# Changing a minibinder against the CSK SH2 domain

The target was the SH2 domain of human tyrosine-protein kinase CSK.

Target sequence: WFHGKITREQAERLLYPPETGLFLVRESTNYPGDYTLCVSCDGKVEHYRIMYHASKLSIDEEVYFENLMQLVEHYTSDADGLCTRLIKPK

Starting binder: SEEELLEYYQKNDPPYSRILRQVAKIDPELAREVARRYVNDPGFREKLLRIFEAFDEEKRRRLAARSD

Folding the sequences together gives this model.
Amino acid sequence: WFHGKITREQAERLLYPPETGLFLVRESTNYPGDYTLCVSCDGKVEHYRIMYHASKLSIDEEVYFENLMQLVEHYTSDADGLCTRLIKPK
Amino acid sequence: SEEELLEYYQKNDPPYSRILRQVAKIDPELAREVARRYVNDPGFREKLLRIFEAFDEEKRRRLAARSD
Repeated sequence: WFHGKITREQAERLLYPPETGLFLVRESTNYPGDYTLCVSCDGKVEHYRIMYHASKLSIDEEVYFENLMQLVEHYTSDADGLCTRLIKPK
Repeated sequence: SEEELLEYYQKNDPPYSRILRQVAKIDPELAREVARRYVNDPGFREKLLRIFEAFDEEKRRRLAARSD
């Protein structure tokens, strides 16, 4: 599910055809050093910034993760502010 | 039975499971008391679900607005 440095538009094409909970992670183009969690919901793709700060990762600045695998595991069990739970990796 | 109702809500009511998980992080004994009251008090249950739904919707909107 990690695709490295791809554009927002490339991620949206990879998440086609739309399937709720289909997701990937890319490197952020707007925030170098951060990541973006891309999730398909209801025919749209949501792009959530994964902020990298003090060696921790966070989307909501409330829950913090040591790495991307822990982040994905959390949002697989609980949407916790995302449009849907993560269901299927692309 | 009370245990069966608790298991049913844990499986079929995601807001309930999230509420319990958050409370348990702070105080596991309080989480058990909240779970018991949630099952046995419809008024308490309705209020708690509305509070959680309002926070969940606000968080969902906040994260979506920060689109990257």

All structures and binding outcomes here are computed predictions, with no experimental measurements behind them.

## Glu4Ala + Ile26Glu + Arg61Ala

The first variant changed binder helices 1, 2 and 4. The starting design, which served as the baseline, had no reliable placement on the target, so the old residues' contacts were unknown. After these changes, the binder was predicted to hold on about as tightly as before. Its placement remained uncertain, and the changes were dropped.

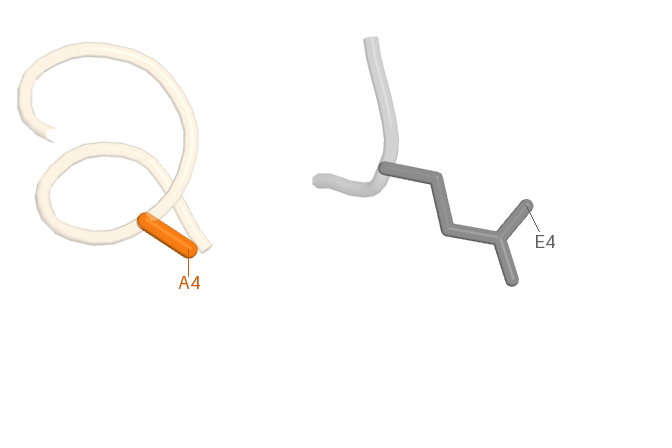
Glu4Ala is shown with the old side chain gray and the new one orange; target residues, blue in these close-ups, are too distant to appear. Here and below, any dashes link polar atoms that lie close in one sampled model; some don't hold up in repeat predictions, and the text doesn't count them.

## Glu58Ala

Glu58Ala removed a negative charge with no known partner from binder helix 4. The variant was expected to bind on par with the baseline. No trustworthy pose emerged to interpret, and Glu58 stayed.

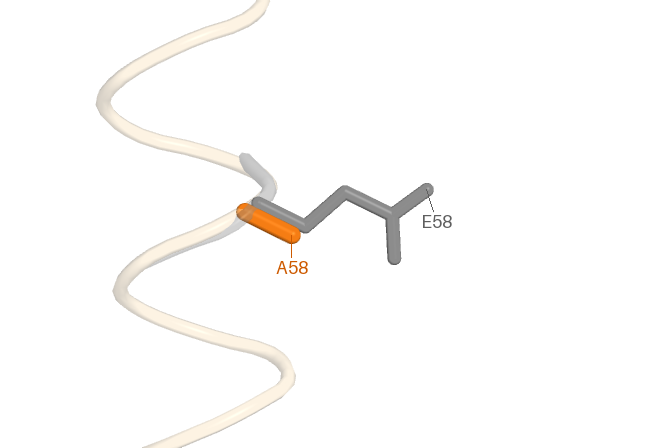
Glu58Ala is shown with no target residue in range.

## Arg60Thr + Leu63Lys + Ser67Leu

These changes fell in binder helix 4 and the tail beyond it, where contacts were still undefined. Together they reduced predicted binding and were discarded. With neither design placed reliably, the structures offered no explanation.

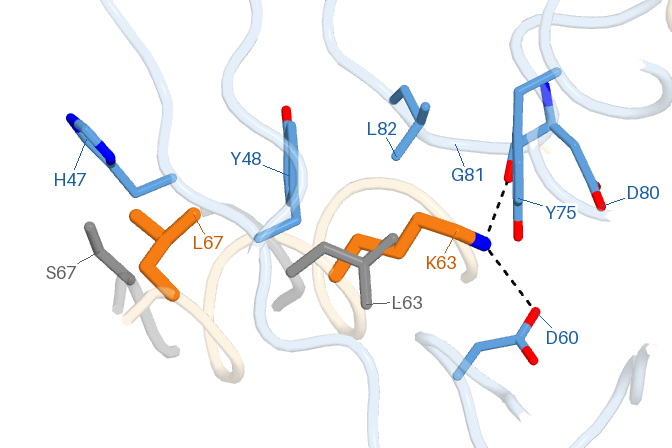
Leu63Lys and Ser67Leu appear with target residues including His47, Tyr48, Asp60 and Gly81.

## Asp56Tyr

Asp56Tyr put an aromatic ring in binder helix 4, replacing an acid whose contacts were unknown. Afterward, the modelled hold on the target was about as tight as the baseline's. The pose was still unresolved, and Asp56 was retained.

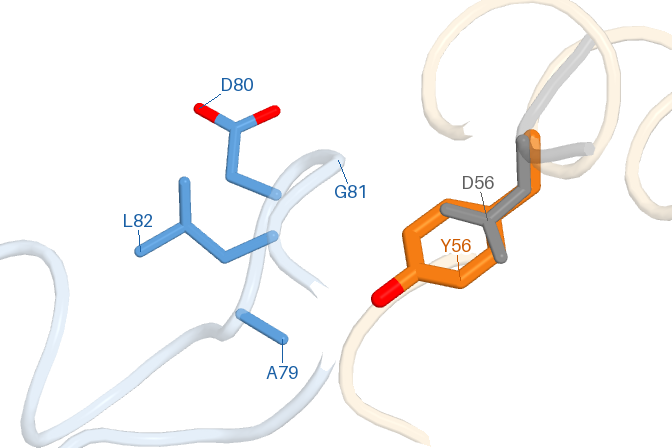
Asp56Tyr appears with target Ala79, Asp80, Gly81 and Leu82.

## Ser17Arg + Asn40Thr

Binder Ser17 in helix 2 and Asn40 in helix 3 likewise had no assignable partners. The Ser17Arg + Asn40Thr variant was predicted to bind far more strongly and became the baseline.

The binder now had a credible pose, in which Arg17 grazed target Ser77 and Thr40 made no lasting contact. A positive charge may have suited the acidic surface around target Asp78 and Asp80, though the changes were not tested separately.

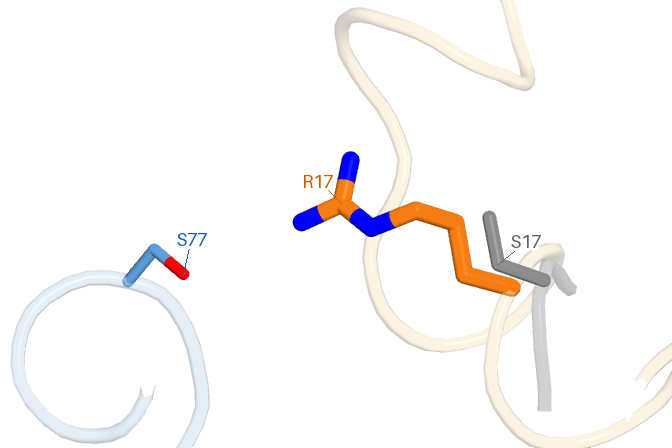
Ser17Arg appears with target Ser77.

## Ser1Gly + Glu4Ala + Ala54Pro

These changes affected the binder's N-terminus, helix 1 and helix 4, at positions without stable target contacts. They boosted predicted binding slightly and were carried forward. The new residues did not engage the target either. Proline can bend a helix, so a shift in shape was one possible cause.

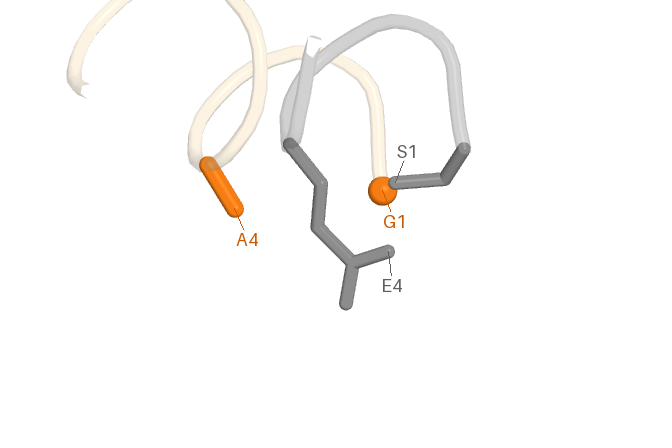
Ser1Gly and Glu4Ala are shown with no target residue nearby.

## Lys11Arg + Gln22Gly + Phe52Gln

Of these binder residues, only Gln22 in helix 2 had a partner, forming a hydrogen bond to target Glu62. After the changes, the binder was predicted to hold on more tightly, and it became the baseline.

Gly22 lost that hydrogen bond, and neither Arg11 in helix 1 nor Gln52 in helix 4 gained a contact. Any benefit was presumably indirect, perhaps through how the helices packed.

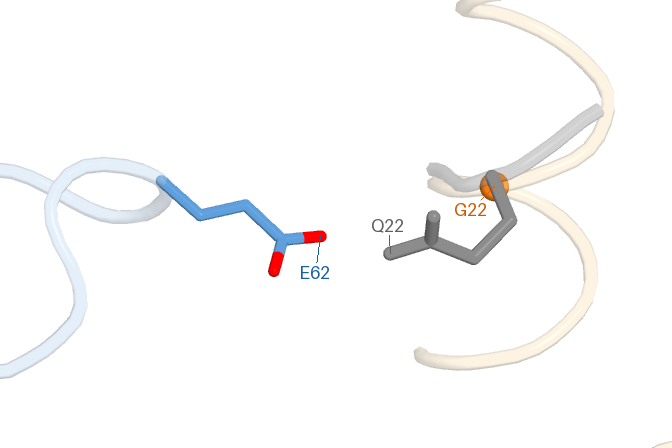
Gln22Gly appears with target Glu62.

## Arg66Val + Ser67Gln + Asp68Trp

This variant rewrote the binder's C-terminal end. Arg66 had formed a salt bridge with target Glu61, and Ser67 a hydrogen bond to target Arg8. Asp68 had hydrogen-bonded to target Ser28, Asn30 and Thr36 and rested against Tyr31, Thr36 and Arg49, while its backbone bonded to target Arg8, Arg26 and His47. The variant was expected to bind far more weakly and was set aside.

Trp68 kept only target Arg8, Tyr31 and Arg49 as partners, Val66 lost the salt bridge, and binder Leu63 came away from target Tyr48 and Ile59. New contacts, including those of Gln67 with target Glu46 and His47, did not compensate. SH2 domains recognize phosphotyrosine in an arginine-bearing pocket. A small acid probably suited that pocket better than a bulky ring, although all three changes may have contributed.

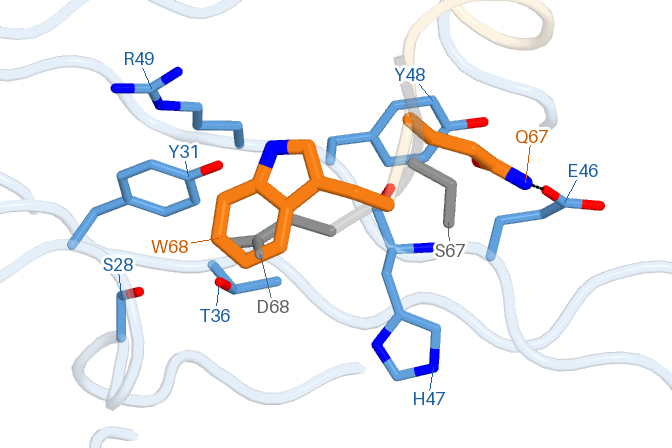
Asp68Trp and Ser67Gln appear with target residues including Ser28, Tyr31, Glu46 and Arg49.

## Leu48Met

Binder Leu48, in helix 4, had no persistent contact with the target. Changing it to methionine gave predicted binding a slight boost, and the change was kept. Met48 also stayed off the interface, so its more flexible side chain may have eased packing within the binder.

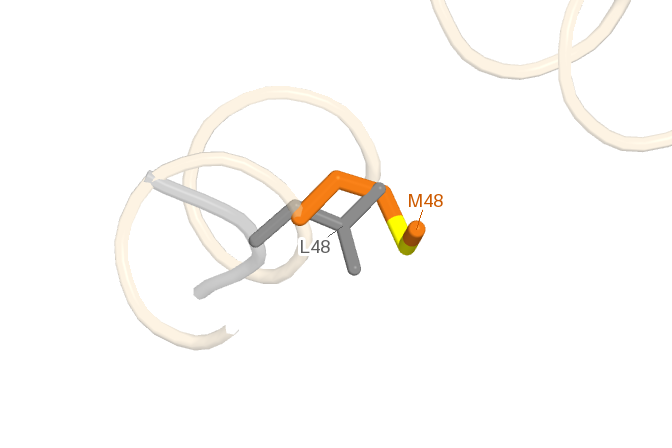
Leu48Met is shown with no target residue in range.

## Arg11Lys + Gly22Gln + Thr40Asn

This variant restored three starting residues at binder positions that were not engaging the target. Afterward, the computed hold was about as tight as the baseline's, and the reversions were not adopted.

Gln22 only brushed target Glu62, and binder Arg60 lost its contact with target Gly81. The result hinted that Ser17Arg and Phe52Gln mattered most in their respective groups, without isolating either.

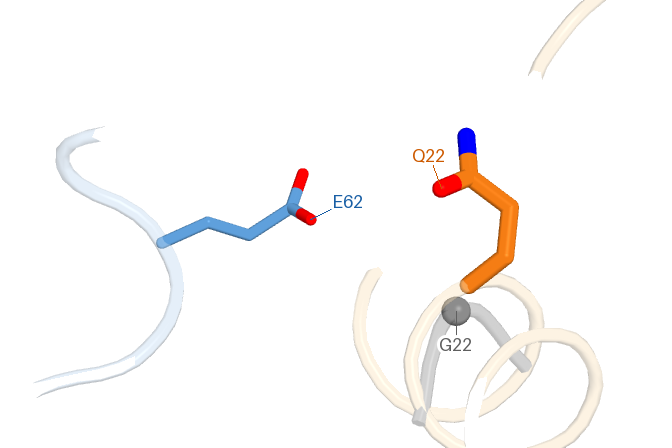
Gly22Gln appears with target Glu62.

## Tyr9Phe + Phe55Ile

Neither binder Tyr9 in helix 1 nor Phe55 in helix 4 had a regular target partner. The Tyr9Phe + Phe55Ile variant was predicted to bind on par with the baseline, which stayed in place. Both new residues remained off the interface, and a new hydrogen bond from binder Arg66 to the backbone of target Ile59 brought no evident gain.

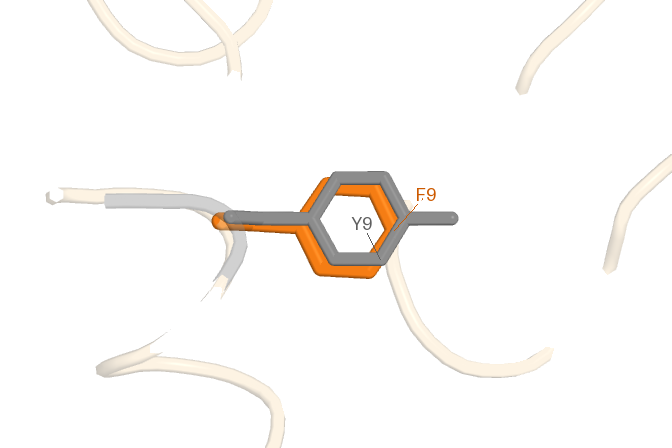
Tyr9Phe is shown with no target residue nearby.

## Gly1Asp + Phe55Ile + Ser67Gly

Among these binder residues, only Ser67 had engaged the target, through its hydrogen bond to Arg8. The changes left predicted binding essentially unaltered and were not kept.

Gly67 lightly touched target His47, and binder Arg66 again reached the backbone of target Ile59. The serine's hydrogen bond seemed either dispensable or offset by that gain.

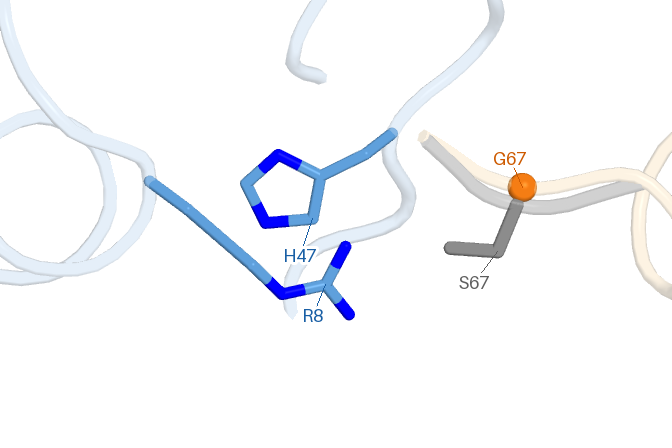
Ser67Gly appears with target Arg8 and His47.

## Leu6Ile + Pro14Gly + Asp27Ser

Binder Pro14, in helix 2, had rested against target Asp78, while Leu6 in helix 1 and Asp27 in a loop had no lasting contacts. After these changes, the binder was predicted to hold on far more loosely, so the baseline stood.

Gly14 only skimmed target Ser77 and Asp78, although binder Arg18 gained a salt bridge with target Asp80. Trading rigid proline for flexible glycine may have cost packing and loosened helix 2, but the other changes could have shared the blame.

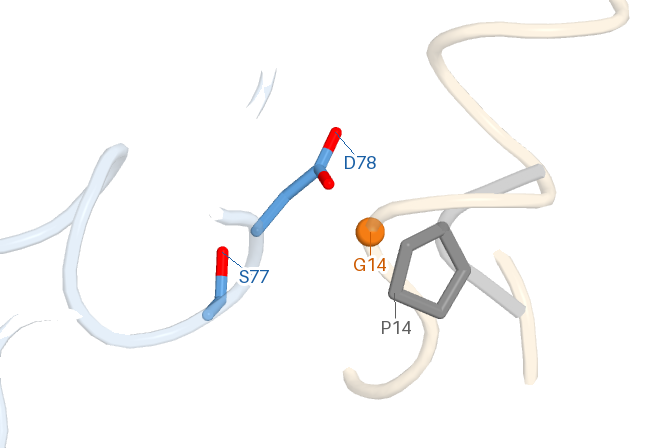
Pro14Gly appears with target Ser77 and Asp78.

## Leu6Phe

Leu6Phe enlarged a residue of binder helix 1 that lay off the interface. The variant was expected to bind more weakly than the baseline and was dropped. Phe6 made no stable target contact either, so the ring may instead have crowded the binder's own fold.

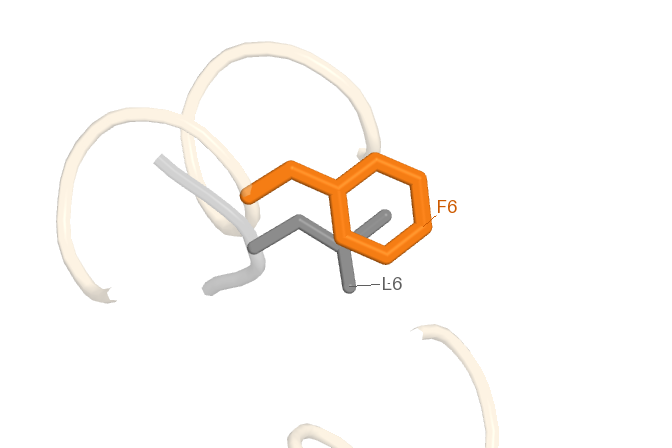
Leu6Phe is shown with no target residue in range.

## Arg17Tyr + Arg21Asn + Lys59Tyr

These changes removed three positive charges from the binder. Arg17 had hydrogen-bonded to target Ser77. Arg21, also in helix 2, had formed salt bridges with target Glu62 and Asp80, and Lys59 in helix 4 with target Asp60, Glu62 and Asp80. The combination sharply reduced predicted binding and was rejected.

The binder could no longer be placed with confidence. Neutral side chains probably could not anchor it to these acidic target loops, though the share of each change was unknown.

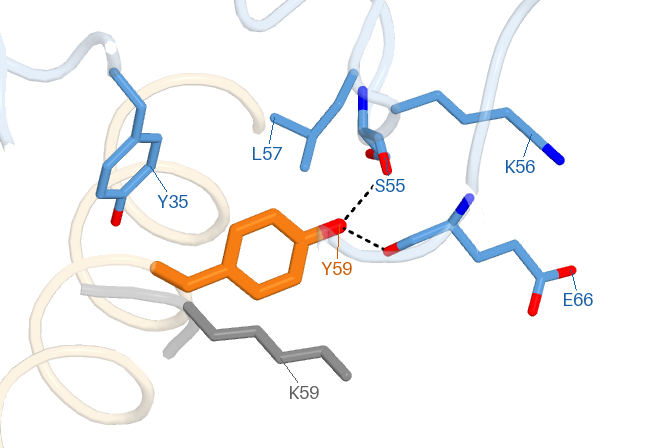
Lys59Tyr appears with target Tyr35, Ser55, Lys56, Leu57 and Glu66, with the old binder overlaid on the new pose.

## Glu7Ala + Phe55Ile + Glu57Val

Binder Glu7 in helix 1, and Phe55 and Glu57 in helix 4, had no sustained target contacts. After the changes, the modelled hold was slightly tighter, and this variant became the baseline.

The replacements gained no contacts that would explain it. Phe55Ile had already appeared in two neutral variants, so shedding negative charge opposite an acidic target patch was a plausible contributor.

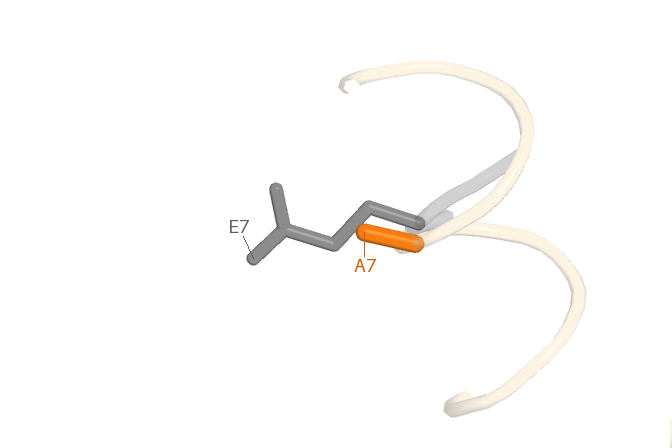
Glu7Ala is shown with no target residue nearby.

## Lys25Arg + Gln52Phe + Ala65Ser

Binder Lys25, in helix 2, had formed a salt bridge with target Glu62, while Gln52 and Ala65 in helix 4 had no regular partners. The variant was predicted to bind far more weakly and was discarded.

Arg25 kept the bridge, binder Arg62 gained one to target Glu62, and Phe52 and Ser65 stayed off the interface, so contacts did not explain the loss. An indirect penalty from Phe52 would fit the earlier gain when it was replaced, but that position was never changed alone.

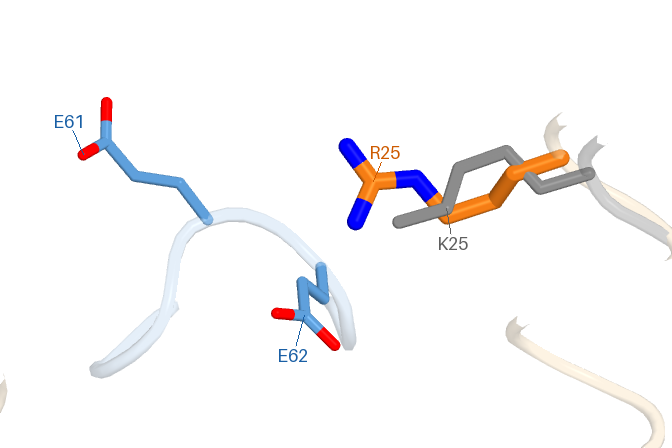
Lys25Arg appears with target Glu61 and Glu62.

## The final design

The best design carried Ser1Gly + Glu4Ala + Glu7Ala + Lys11Arg + Ser17Arg + Gln22Gly + Asn40Thr + Leu48Met + Phe52Gln + Ala54Pro + Phe55Ile + Glu57Val. It had a confidently modelled interface and was predicted to bind far better than the start.

Final binder: GEEALLAYYQRNDPPYRRILRGVAKIDPELAREVARRYVTDPGFREKMLRIQEPIDVEKRRRLAARSD

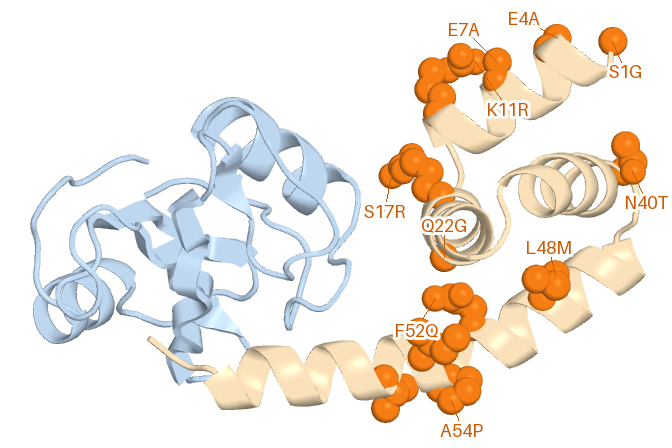
The final complex is shown with the target pale blue, the binder pale orange and side chains that differ from the start as orange spheres.

## What this target wants from a binder

The predictions favor long, positive side chains facing the target's acidic loops. Binder Arg18, Arg21, Lys25, Lys59 and Arg66 supplied salt bridges across target Asp60, Glu61, Glu62, Asp78 and Asp80, while binder Arg17 hydrogen-bonded to target Ser77.

They also favor a small, acidic C-terminal residue, binder Asp68, in the pocket lined by target Arg8, Arg26, Ser28, Asn30 and Thr36. Nonpolar packing completed the interface, with binder Leu63 against target Tyr48 and Ile59, and binder Pro14 against target Asp78. Binder positions 22 and 67 appeared more forgiving.

The predictions argue against neutralizing binder positions 17, 21 and 59 together, or placing phenylalanine at position 6. Trp68, Gly14 and Phe52 in the binder also deserve caution, though each was judged only alongside other changes.